# Substitutions in a minibinder against a universal stress protein

The target is a universal stress protein from Cupriavidus.

Target sequence: MFKHLLVAVDGSDLSDTAYRKAIALASSIQARLTAIQVVAHYDVMRLQTAMLQETRQRFMQEAYRQAEAYLATIVQEAAAAGVPCEIACPTVDHIFQAIVDEAEARKCDLIVMASHGRRGMQALVIGSETQKVLTHTKIPVLVYR

Starting binder sequence: QTEAERVLLAIIRILRSLRRTILRVERRRAPDGEPYYELTARDEEGLEGVLHVPFDEAEERRQ

A model of the two together, with the target as the first chain:
Amino acid sequence: MFKHLLVAVDGSDLSDTAYRKAIALASSIQARLTAIQVVAHYDVMRLQTAMLQETRQRFMQEAYRQAEAYLATIVQEAAAAGVPCEIACPTVDHIFQAIVDEAEARKCDLIVMASHGRRGMQALVIGSETQKVLTHTKIPVLVYR
Amino acid sequence: QTEAERVLLAIIRILRSLRRTILRVERRRAPDGEPYYELTARDEEGLEGVLHVPFDEAEERRQ
């Protein structure tokens, strides 16, 4: 039990705390880790789709670049602690669903999350998504506040 | 014992072996009515984590 942890991250200070605690826990119990950051589609009204599609593509490209850099830092910190760490960076419409689906696909036995996401972002990613994860999985969820 | 109770007891054993302080264990309901055990523990740095373990009330009633 607790052999493969999945930690959901978004670059906020609290998600930084969550992934570092996940690394420490995994190290202590000799578990492996998956770090996931979901890149959500910007969802716009149908009438704006053609004009916003190029802008959406540019926004998504920058979000991927930032997610890749952040996840690379997590992999390096996990390696320094002796924790094998994989990454996942899915692009989906529903963040909570991506987290639950990835944990199930990888047979993770613990999900680690912060209680809320980044302040000042256009979307609060983990806060409300944390509540959705709690109600959509039977996998135990560890929440840091 | 239910599957959720087994999981909870195993978690408690792991946390105690890691010198974590178990602050409380409670039965609660999520806003959508789903039941879960809530375990609150504090690490050596004083940071609290809250573990959420869902359970099946029908499984409990069969016992």

All structures and outcomes here are computed predictions, and none has been tested by experiment.

## Helix 1 and strand 3

Trial 1 makes V7I in binder helix 1. Following this substitution, the complex is predicted to be more stable. V7 only grazes target P140, while I7 lightly reaches both P140 and F2, so the extra carbon probably fills a little hydrophobic space. V7I is carried forward into the reference, the best design so far, on which each new trial is built.

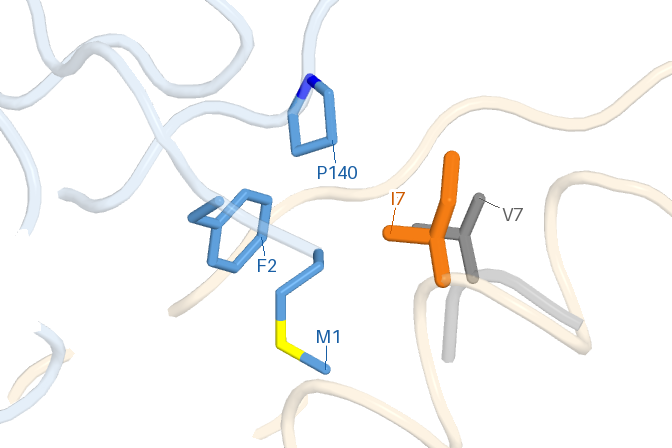
V7I beside target M1, F2 and P140, with the old side chain gray, the new one orange and target residues blue. In every panel, a dashed line is a polar contact in that particular model; the text follows the consensus of the predictions, so the two can differ.

Trial 2 combines E48A and V50I in binder strand 3. Once they are made, the binder is expected to grip the target far more loosely than the reference does. Previously, E48 brushes target V143, Y144 and R145, and V50 forms a backbone hydrogen bond with target V143. The variant cannot be placed reliably, so its contacts offer no explanation. Both substitutions are dropped.

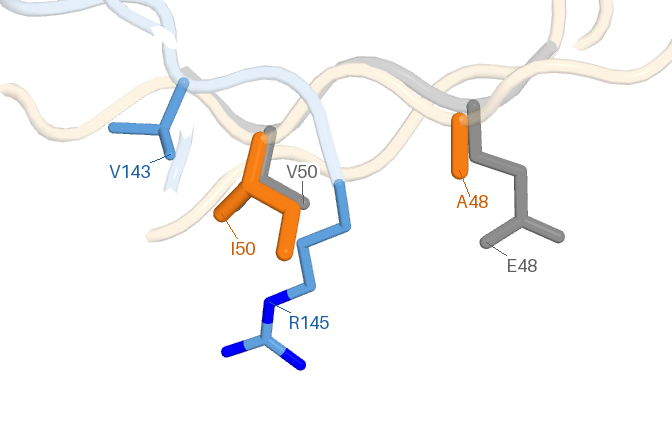
V50I and E48A, with target V143 and R145.

Trial 3 pairs D32A, in a binder loop, with L51F in strand 3. The resulting complex is predicted to hold together far more tightly than the reference. L51 rests against target L142, whereas the larger F51 also reaches L110, suggesting that the ring covers this hydrophobic patch better. A32 gives up the contact D32 makes with target T135. In helix 1, I7 gains target M1, and I14 trades M1 for F2. This trial alone cannot divide the credit, and both substitutions join the reference.

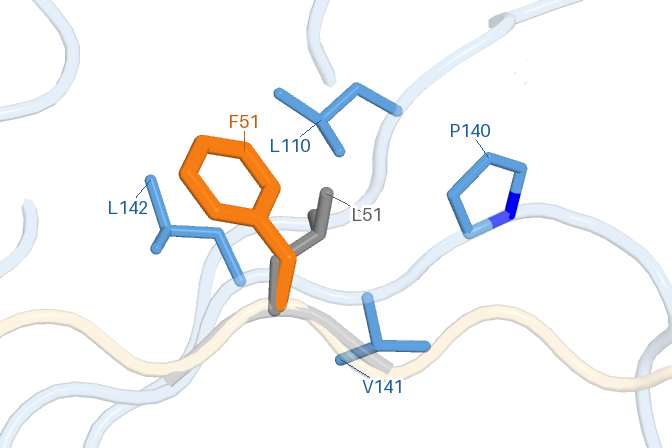
L51F, with target L110, P140, V141 and L142.

Trial 4 makes L47F and F51K, both in strand 3. In the computational screen, the pair is predicted to weaken binding greatly. In the reference, L47 lies against target K21 and Y144, and F51 against L110 and L142; the variant has no dependable bound arrangement. Burying a lysine among leucines is plausibly costly, but L47F may also contribute. Neither is kept.

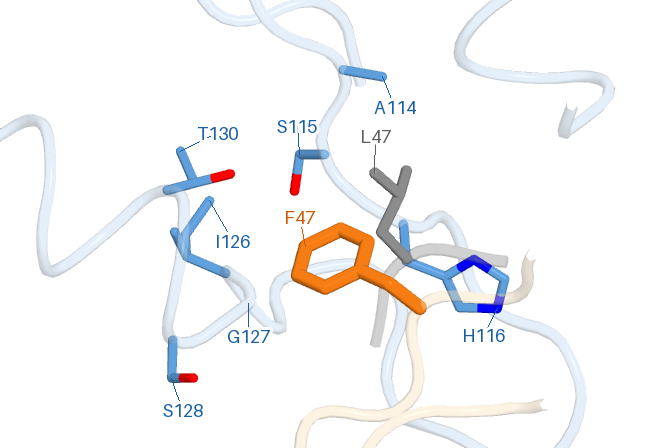
L47F, with the old binder laid onto the new pose and target A114, S115, H116, I126, G127, S128 and T130 drawn.

Trial 5 makes F51L alone. Under this substitution, predicted binding is far worse. Leucine keeps target L142 but no longer reaches L110. Since binder A32 stays in place, this isolates the value of the ring and points to L51F as the main source of the gain in trial 3. F51 stays.

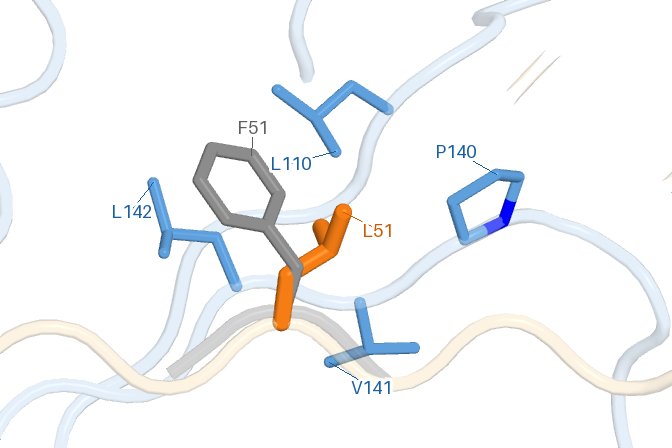
F51L, with target L110, P140, V141 and L142.

Trial 6 combines I11V in helix 1 with F51V. The computed effect on binding, judged against the reference, is a large reduction. V11 still meets target F2, as I11 does, while V51 holds target L142 and loses L110. The resemblance to trial 5 suggests that position 51 is again too small, although a cost from I11V cannot be excluded. Both are discarded.

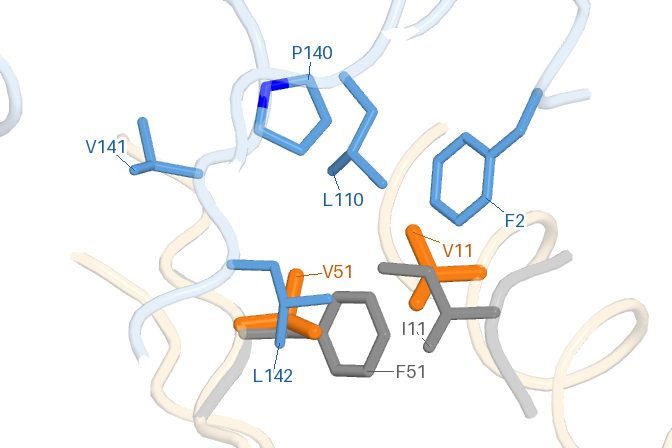
F51V and I11V, with target F2, L110, P140, V141 and L142.

Trial 7 makes P54H at the end of strand 3. Following it, the modelled complex is far less stable. P54 sits against K138 in a target loop, whereas H54 only skims target T137. Proline's compact ring and restricted backbone may hold this end of the strand against the loop in a way histidine cannot. P54 is retained.

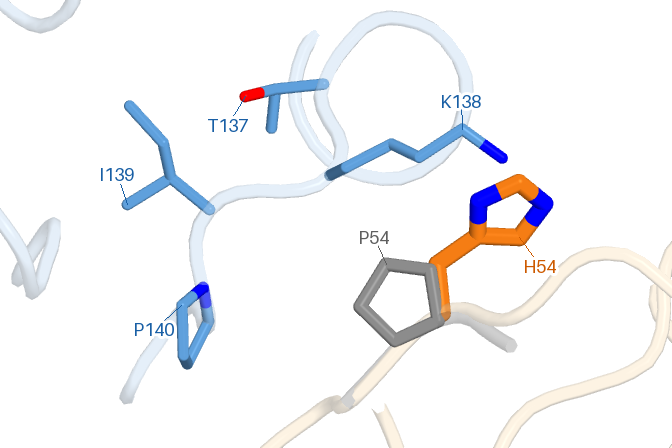
P54H, with target T137, K138, I139 and P140.

Trial 8 makes I11M in helix 1. With this change, the binder is expected to grip about as tightly as the reference. Both hydrophobic side chains contact target F2. Binder I7 and I14 gain packing against target F2 and I29, respectively, but binder R20 approaches the similarly positive target K21. These shifts may offset each other or simply be minor. The reference keeps I11.

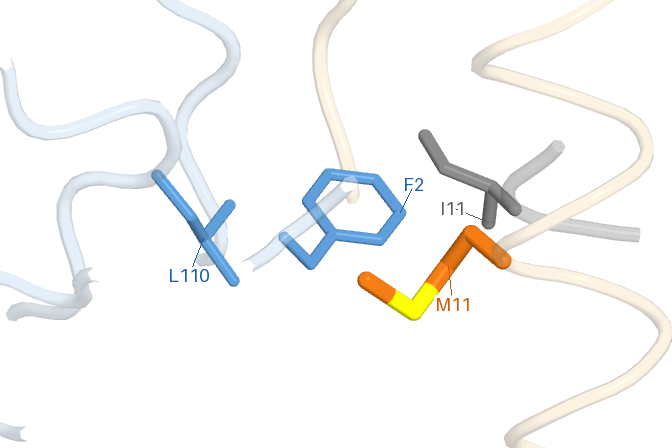
I11M, with target F2 and L110.

## Strand 2 and the surrounding interface

Trial 9 makes D43W in binder strand 2. This variant is predicted to bind the target more tightly than the reference. D43 forms a salt bridge with target K21. W43 instead lies against K21, L142 and Y144 and hydrogen bonds to Y144. Its broad ring probably suits a surface made of leucine, tyrosine and the hydrocarbon stem of lysine.

The salt bridge to target K21 now comes from binder E44, while E45 loses its own. Binder I14 gains target I29, L47 gains T17, and L18 leaves S28. D43W enters the reference.

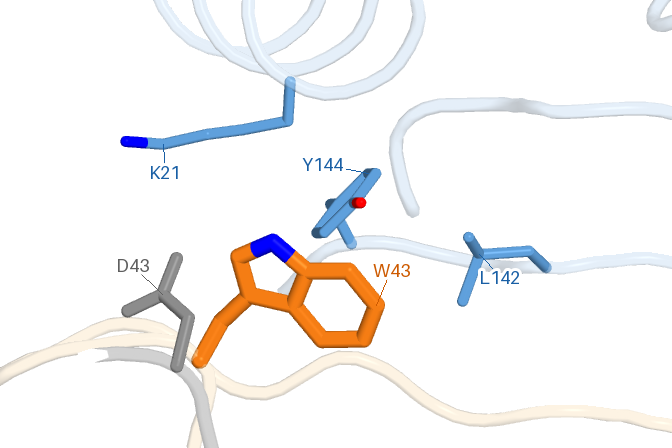
D43W, with target K21, L142 and Y144.

Trial 10 makes F55I in the binder loop after strand 3. The screen predicts essentially unchanged binding. Neither side chain has a lasting contact with the target, which probably explains why this phenylalanine is replaceable when F51 is so sensitive. The reference keeps F55.

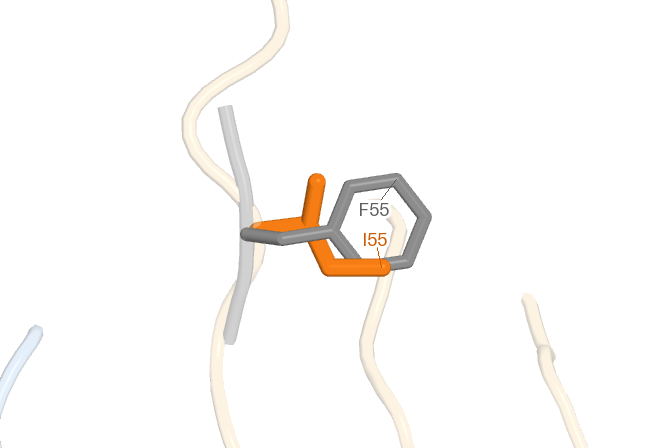
F55I, with no target residue close enough to be drawn.

Trial 11 combines W43M and F51L. Under this pair, predicted binding is worse. M43 still touches target Y144 but loses the hydrogen bond and the packing with K21 and L142. L51 again falls short of target L110. Either loss of aromatic surface could matter, but F51L is damaging by itself in trial 5, so the effect of methionine remains unresolved. Both rings stay.

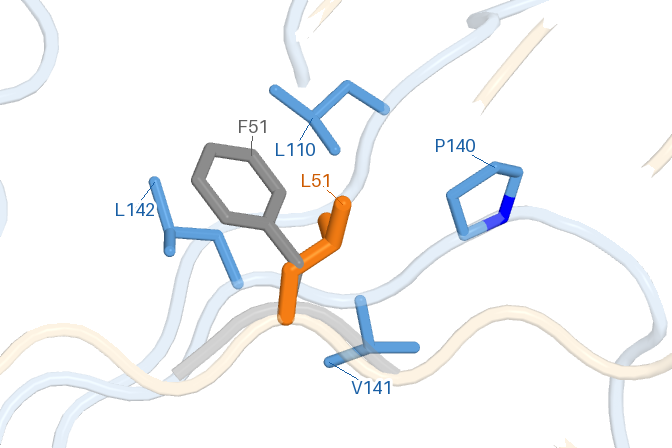
F51L, with target L110, P140, V141 and L142.

Trial 12 makes E44K in strand 2. Its predicted effect on binding, relative to the reference, is about neutral. The salt bridge with target K21 gives way to a close pairing of positive charges, so the contacts alone would suggest a penalty. Flexible side chains and screening by water may soften both interactions. E44 is retained.

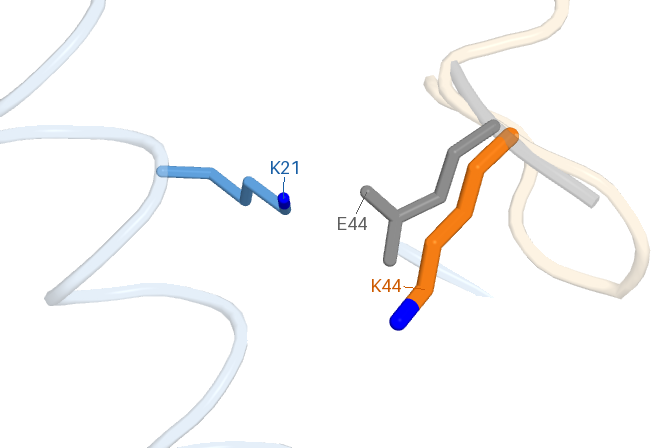
E44K, with target K21.

Trial 13 makes I11M again, now with W43 present. Following the substitution, the complex is computed to be about equally stable. M11 preserves the contact with target F2, and binder F51 picks up target F2 and P140 without evident benefit. As in trial 8, position 11 seems to accept either hydrophobic shape. I11 stays.

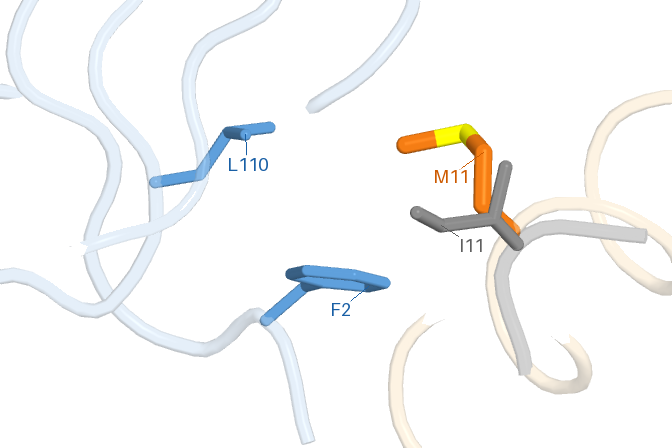
I11M, with target F2 and L110.

## Side chains along the strand pairing

Trial 14 makes H52Q in strand 3. Once it is made, the binder is expected to hold the target about as firmly as the reference does. Like histidine, glutamine leans on target L134 and keeps the backbone hydrogen bond to V141, so the ring appears dispensable. Binder E34 gains target T135, and binder Y36 and P54 gain L134, with no net advantage. H52 remains.

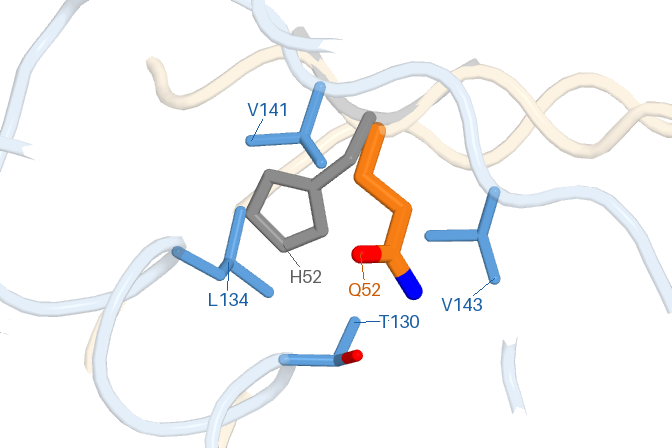
H52Q, with target T130, L134, V141 and V143.

Trial 15 pairs E44I in strand 2 with L47F in strand 3. The modelled complex is held far less tightly than the reference. I44 loses the salt bridge to target K21 and makes no stable contact. F47 keeps target T17 and K21 but loses Y144. Binder W43 also loses target L142, while L18 regains S28. Since trial 12 removes the same salt bridge at little cost, a poor fit of F47 is the likelier cause, though it is never tested alone. Neither substitution is kept.

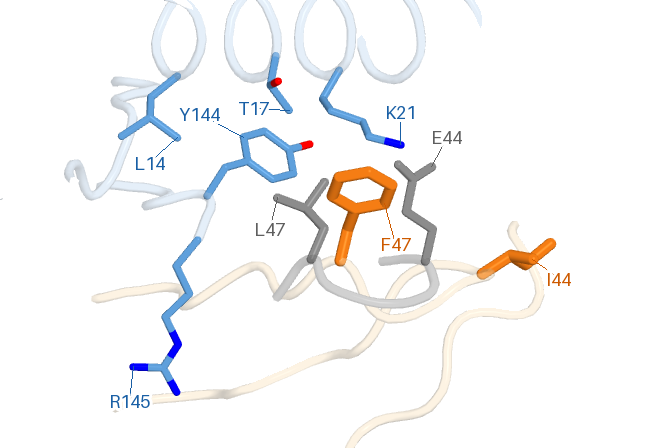
L47F and E44I, with target L14, T17, K21, Y144 and R145.

Trial 16 makes L47A. In the screen, it is predicted to weaken binding. L47 nestles against target T17, K21 and Y144, whereas alanine only grazes K21 and R145. Binder W43 loses target L142, and E44 loses its salt bridge to K21. Leucine seems both to fill the space between the target's helix and strand and to support its binder neighbors. L47 stays.

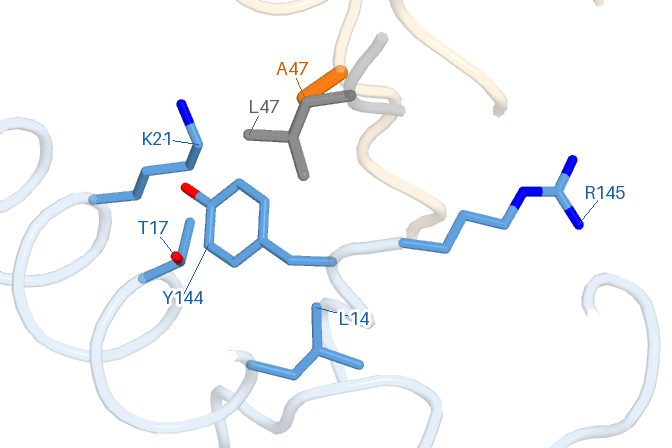
L47A, with target L14, T17, K21, Y144 and R145.

Trial 17 makes H52G in strand 3. Under this substitution, computed binding is worse. The backbone hydrogen bond to target V141 survives, but this position's packing against L134 disappears. Binder E34, Y36 and P54 gain the same contacts as with glutamine, while W43 loses its packing with target K21 and L142 and its hydrogen bond to Y144. Unlike glutamine, glycine offers no side chain and may loosen the strand, which could explain the distant losses. The substitution is dropped.

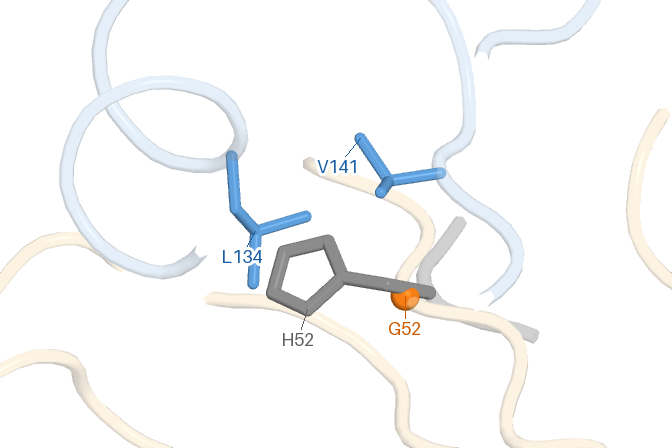
H52G, with target L134 and V141.

## The whole interface

The best design overall is the reference from trial 9, carrying V7I, D32A, D43W and L51F. It is predicted to bind far better than the start, and its interface is modelled with confidence.

Final binder sequence: QTEAERILLAIIRILRSLRRTILRVERRRAPAGEPYYELTARWEEGLEGVFHVPFDEAEERRQ

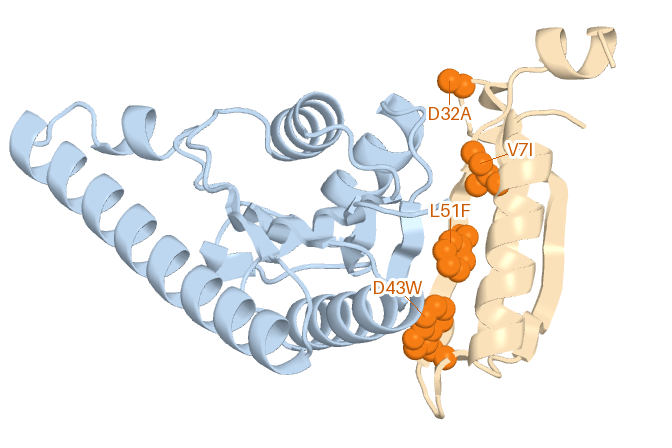
The whole final complex, with the target pale blue, the binder pale orange and side chains that differ from the start as orange spheres.

The predictions favor a binder strand paired with the target's last strand, with backbone hydrogen bonds from binder E48, V50 and H52 to target R145, V143 and V141, respectively. Around this pairing they favor phenylalanine at binder position 51 over target L110 and L142, tryptophan at 43 against K21, L142 and Y144, and leucine at 47 against T17, K21 and Y144. Position 52 does best with a side chain that reaches target L134, such as histidine or glutamine, and proline suits position 54 beside target K138.

On binder helix 1, the models place hydrophobic residues over target M1, F2, I29 and P140, preferring isoleucine to valine at 7 and accepting isoleucine or methionine at 11. Binder positions 44 and 55 tolerate the single substitutions tried, and packing around target K21 appears to matter more than pairing with its charge. The predictions argue against smaller side chains at 51, alanine at 47, glycine at 52 and histidine at 54. Lysine at 51, phenylalanine at 47 and E48A with V50I also look unfavorable, though that evidence comes only from paired substitutions.